# Reading a minibinder's interface with an ester cyclase

The starting design is a 93-residue minibinder with three helices, and the prediction finds no dependable way to seat it on its target, an ester cyclase.

Target sequence: MSEQNKATAKRLFDAWNARDLDVFDELMSADAIDHDPQNPFAEVHGPDGIKRLVQMYLAAFSDQRFLVNEQIAEGDFVTTRWTGTGTNDGEMMGMPATGKSAVVQGITINRFRDGKIVESWATWDTLGMMQQLGVVPSAHSATT

Starting design: SKSKDEEARRAAEEFLRELEGDLEAIKALVKEAKENEDKDPALSDALLEQALQRIFRHNRQYEKFQPKDHGDEQELAERAFRAFMDEALRLFQ

Every structure here is computed, and every verdict on binding comes from a prediction of the interface, not from a measurement. Each variant is built on and compared with the reference, the best design so far.

## The binder's first and second helices

Q: What does Asp45Ser do in the binder's second helix?

A: It is predicted to be harmful. Serine shortens the side chain and removes a negative charge, but neither design has a reliable placement, so contacts cannot explain the loss. The starting design remains the reference.

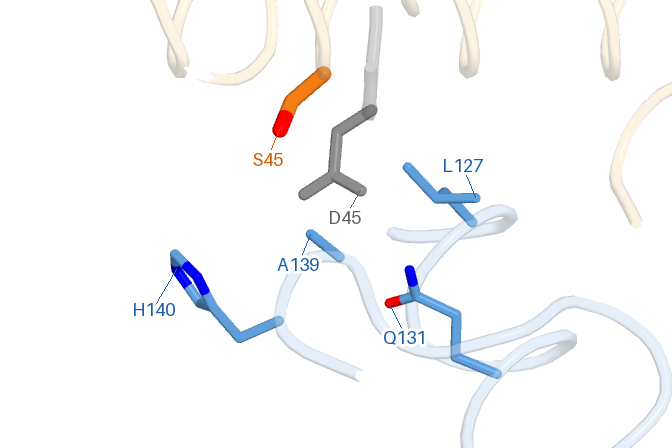
Asp45Ser near target Leu127 and Gln131, with the old side chain gray, the new one orange and target residues blue. Only one of the repeated predictions is pictured each time, with dashes for its possible hydrogen bonds; the text goes by what most predictions agree on, which may be fewer bonds.

Q: How does Asp45Asn/Lys64Gln, both in that helix, compare?

A: Predicted binding is about unchanged. The variant does acquire a defined position: Asn45 rests against target Leu127 and hydrogen-bonds to target Gln131, while Gln64 grazes target Glu43. These contacts bring no clear advantage, and neither change is kept.

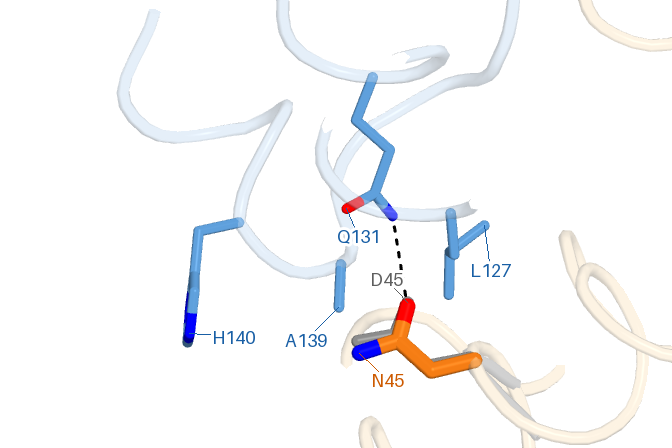
Asp45Asn with target Leu127, Gln131, Ala139 and His140.

Q: What follows from Glu37Leu in the first helix?

A: The variant is predicted to bind more tightly and becomes the reference. The previously unplaced binder now settles with Leu37 against Ser138 and Ala139, in a loop near the target's C-terminus. These small, uncharged residues offer a carboxylate no opposite charge, so a nonpolar side chain probably suits them better.

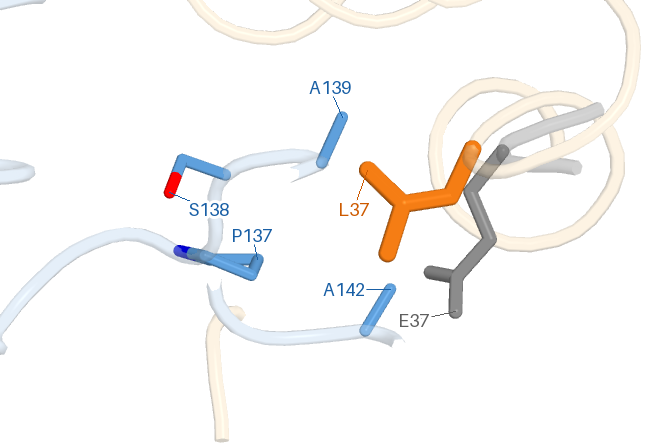
Glu37Leu beside target Pro137, Ser138 and Ala139.

## Along the target's Leu127 helix and C-terminal loop

Q: What happens with Leu37Phe/Leu48Lys, in the first and second helices?

A: Predicted binding is greatly reduced. In the reference, Leu37 meets target Ser138 and Ala139, and Leu48 lies against target Val136 and Pro137; the variant cannot be placed reliably. A charge on that nonpolar patch is a plausible cause, but the bulkier ring at 37 may also contribute.

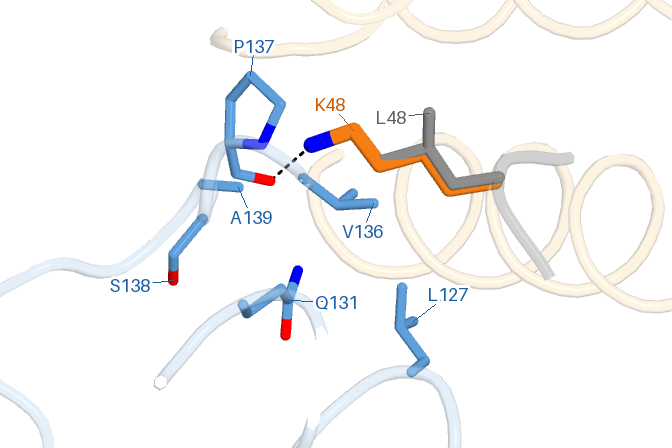
Leu48Lys among target Leu127, Gln131, Val136 and Pro137.

Q: And Asp45Glu/Phe92Met, in the second and third helices?

A: This pair is expected to hurt badly. Asp45 normally touches target Leu127 and hydrogen-bonds to target Gln131, while Phe92 covers target Val136 and Pro137. The variant has no dependable binding position. The longer acid might misplace the hydrogen bond, or flexible methionine might fit less well than a flat ring; their effects cannot be separated.

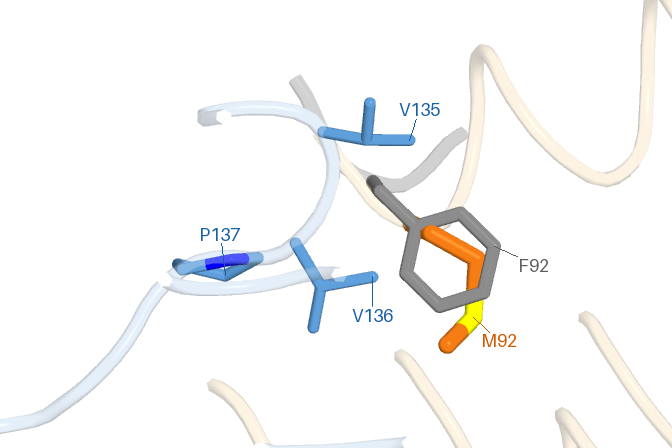
Phe92Met next to target Val135, Val136 and Pro137.

Q: How does the second helix respond to Leu52Tyr/Lys64Tyr?

A: The variant is predicted to bind much more weakly. Binder Leu52 nestles among target Leu127, Met130 and Val136, and Lys64 lies against target Glu43. With the tyrosines, the placement becomes uncertain. Crowding at 52 is one possible reason, and losing a positive charge beside Glu43 is another.

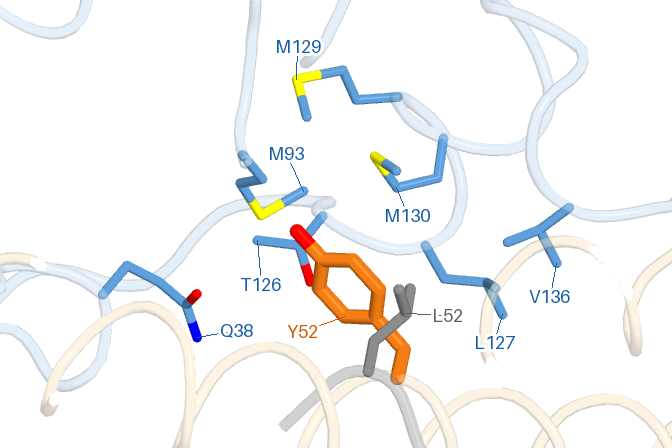
Leu52Tyr surrounded by target Thr126, Leu127, Met130 and Val136.

Q: What does Leu37Asp do in the first helix?

A: It is predicted to be strongly deleterious. Leucine's packing against target Ser138 and Ala139 gives way to an unresolved placement, as with the original glutamate. Both acids behave alike in this respect, suggesting that the site prefers nonpolar contact to negative charge.

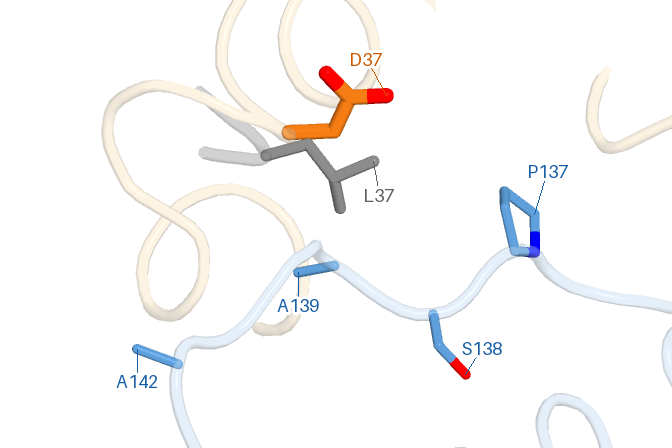
Leu37Asp beside target Pro137, Ser138 and Ala139.

Q: What about Asp45Ser/Gln93Phe, in the second helix and at the binder's C-terminal tip?

A: Predicted binding is sharply reduced, and the reference stands. Asp45 had engaged target Leu127 and Gln131, and binder Gln93 had hydrogen-bonded to the backbone of target Val135; now no placement is trustworthy. Serine may be too short, and phenylalanine's side chain cannot make that bond. Asp45Ser was already predicted to hurt alone, so the share due to Gln93Phe is unknown.

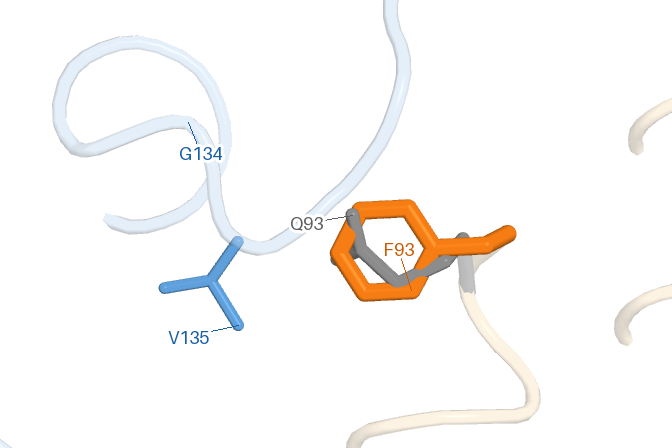
Gln93Phe near target Gly134 and Val135, with the variant laid onto the earlier design's pose.

## Around the target's Pro40 and Met93 loops

Q: What is the effect of Asn59Leu/Leu89Ile, in the second and third helices?

A: The pair is predicted to be neutral and is not carried forward. Leu59 sits against target Pro40 and Met93, which asparagine only brushed. Ile89 keeps leucine's contact with target Met95 and adds target Val135. The contacts do not explain why this extra packing yields no clear gain.

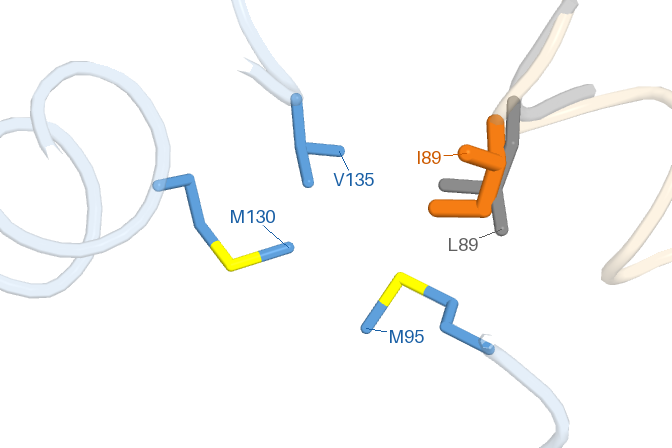
Leu89Ile with target Met95, Met130 and Val135.

Q: How does Asn59Phe fare by itself?

A: It is expected to help, and joins Leu37 in the new reference. Where asparagine skimmed target Pro40 and Met93, the ring presses on both and reaches target Met56. Elsewhere, Leu37 picks up target Pro137. Proline and methionine make good partners for an aromatic face, and phenylalanine probably fills this hydrophobic space more completely.

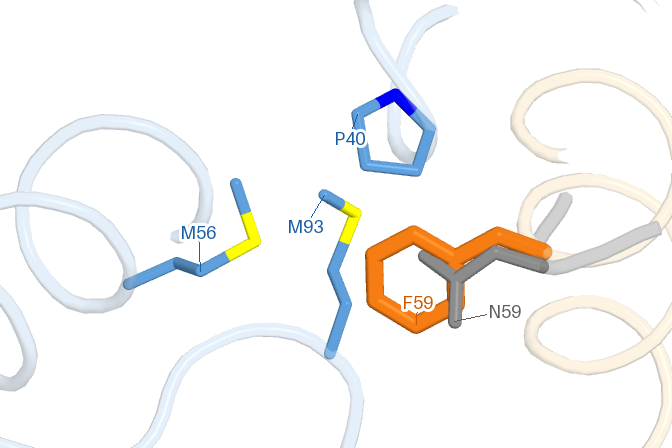
Asn59Phe among target Pro40, Met56 and Met93.

Q: What does Glu63Asp do, one turn farther along the second helix?

A: The change is predicted to be harmful and is dropped. Both acids lie against target Phe41, and aspartate even adds a salt bridge to target Arg52, so the contacts do not account for the result. Aspartate generally stabilizes helices less well than glutamate, which might play a part.

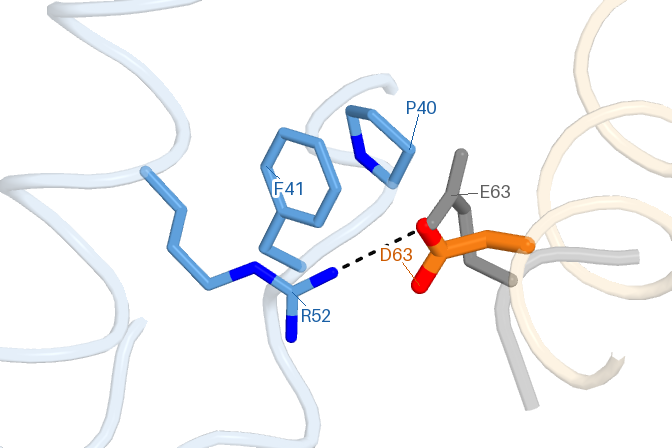
Glu63Asp near target Pro40, Phe41 and Arg52.

## The binder's second and third helices

Q: What does Asp45Asn do without an accompanying change?

A: It is predicted to be harmless, with no clear gain, so aspartate stays. Asparagine preserves the packing on target Leu127 and the hydrogen bond to target Gln131. Binder Asp38 also gains hydrogen bonds to the side chain and backbone of target His140. Size and hydrogen bonding appear to matter more than charge at 45.

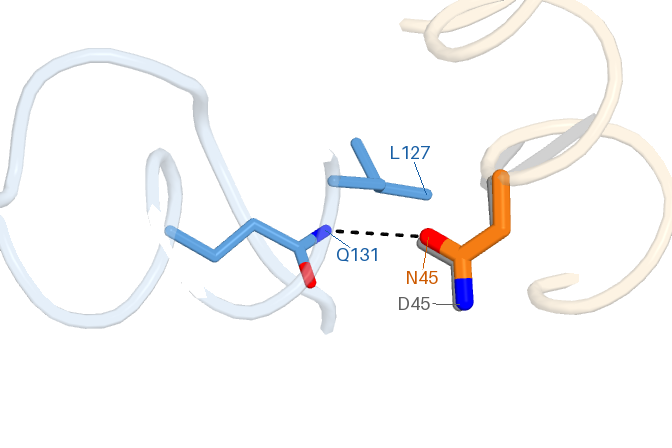
Asp45Asn facing target Leu127 and Gln131.

Q: What comes of Leu48Phe/Phe81Tyr, in the second and third helices?

A: Predicted binding is greatly improved, and both changes enter the reference. Phe48 covers target Val136 and Pro137, as leucine did, but with a broader surface. Phe81 made only glancing contact with target Met93, whereas Tyr81 packs against it and hydrogen-bonds to its backbone, as the added hydroxyl allows.

Other contacts shift too. Binder Phe56 leaves target Gln38 and Thr126 for target Met95 and Met130, and binder Met85 settles against target Gly94. A snugger hydrophobic fit and the new bond may both contribute, but neither change is tested alone.

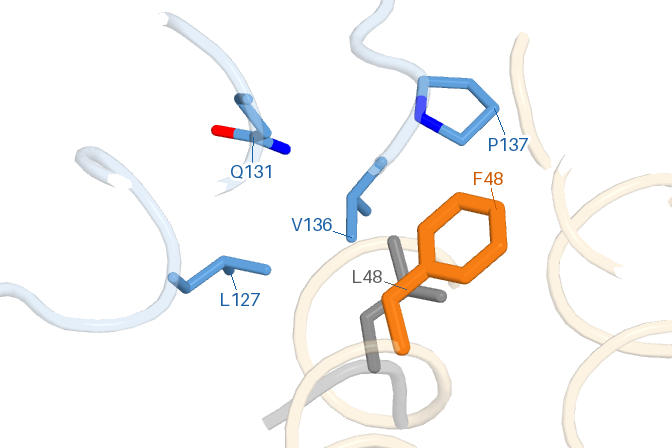
Leu48Phe with target Leu127, Gln131, Val136 and Pro137.

Q: How does Glu49Gln affect the second helix's fit?

A: It is predicted to be neutral and is not retained. Acid and amide alike only graze target Thr126 and Leu127. With so little contact, the charge here probably matters little.

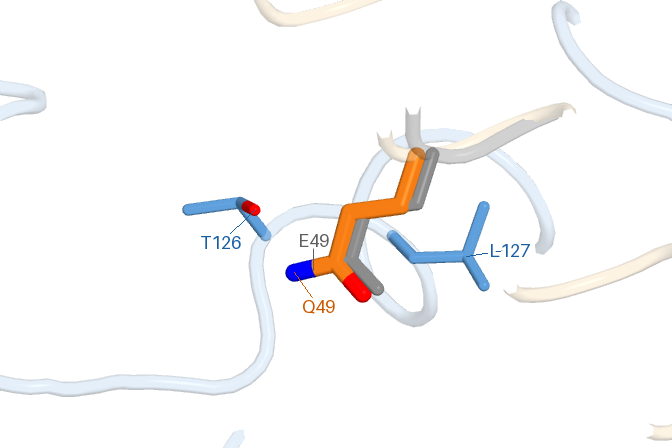
Glu49Gln near target Thr126 and Leu127.

Q: What happens with Met85Thr in the third helix?

A: The variant is predicted to bind far more weakly, so methionine stays. Met85 lies against target Gly94, while threonine makes only faint contact with Gly94 and neighboring Met93. Glycine leaves the backbone exposed, and a long, flexible side chain can probably cover it where a short, branched one cannot.

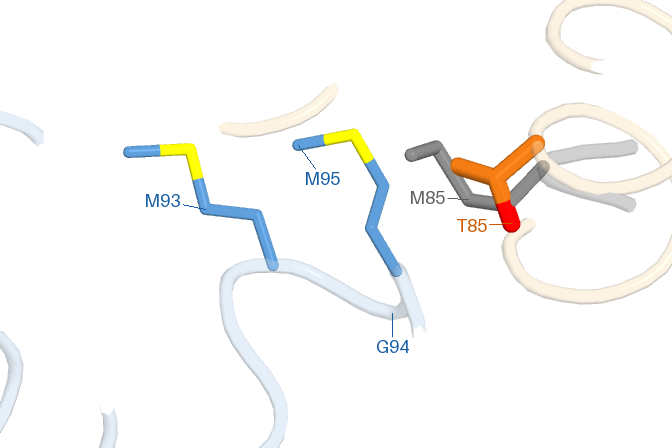
Met85Thr opposite target Met93, Gly94 and Met95.

Q: What does Leu52Arg do in the binder's second helix?

A: It is predicted to be severely deleterious and is discarded. Leucine fits among target Leu127, Met130 and Val136, but with arginine the binder has no reliable placement. Burying a long, charged side chain there is probably costly. This agrees with the earlier Tyr52 variant, although that one carried another change.

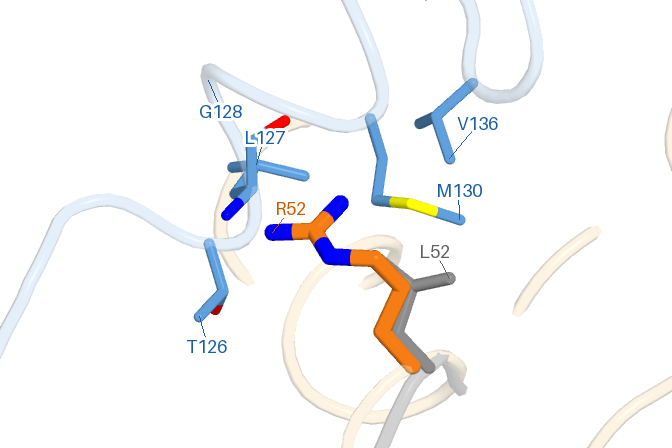
Leu52Arg near target Leu127, Met130 and Val136, with the variant laid onto the earlier design's pose.

## What this target wants from a binder

The best design carries Glu37Leu/Leu48Phe/Asn59Phe/Phe81Tyr. It is predicted to bind far more tightly than the starting design, through a confidently modelled interface.

Final design: SKSKDEEARRAAEEFLRELEGDLEAIKALVKEAKENLDKDPALSDALFEQALQRIFRHFRQYEKFQPKDHGDEQELAERAYRAFMDEALRLFQ

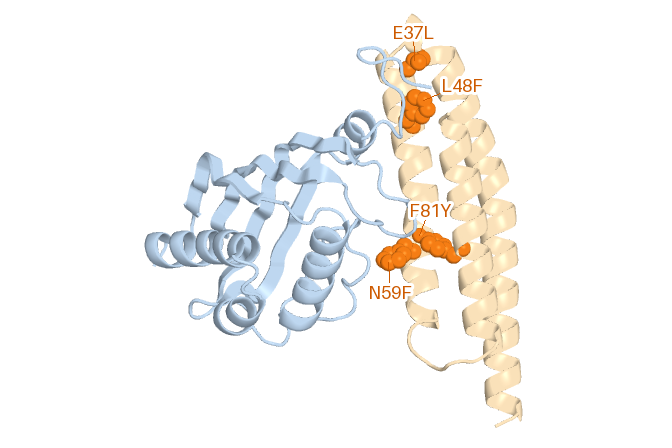
The whole final complex, with the target pale blue, the binder pale orange and side chains that differ from the start as orange spheres.

The predictions favor a broad hydrophobic face. Along the target's C-terminal loop, they favor leucine at binder position 37, with Phe48 and Phe92 covering target Val136 and Pro137. Position 52 appears to need a compact nonpolar residue such as leucine, and position 59 an aromatic ring that reaches target Pro40, Met56 and Met93. The target's Met93 loop is covered by binder Phe56, Leu89, the long Met85, and Tyr81 with its backbone hydrogen bond. Support for Phe48 and Tyr81 applies to them as a pair.

Polar contacts complete the modelled interface. Position 45 accepts aspartate or asparagine facing target Gln131, and position 63 prefers glutamate, which in the final design forms a salt bridge with target Arg52. Binder Arg60 and Arg82 pair with target Glu43 and Glu91 respectively, though neither is tested.

The predictions argue against acids at 37, arginine at 52, and shorter side chains at 45, 63 and 85. Lysine at 48 and tyrosine at 52 are also suspect, on evidence from paired changes. Overall, they favor nonpolar side chains sized to each patch, with charges kept out of the hydrophobic contacts.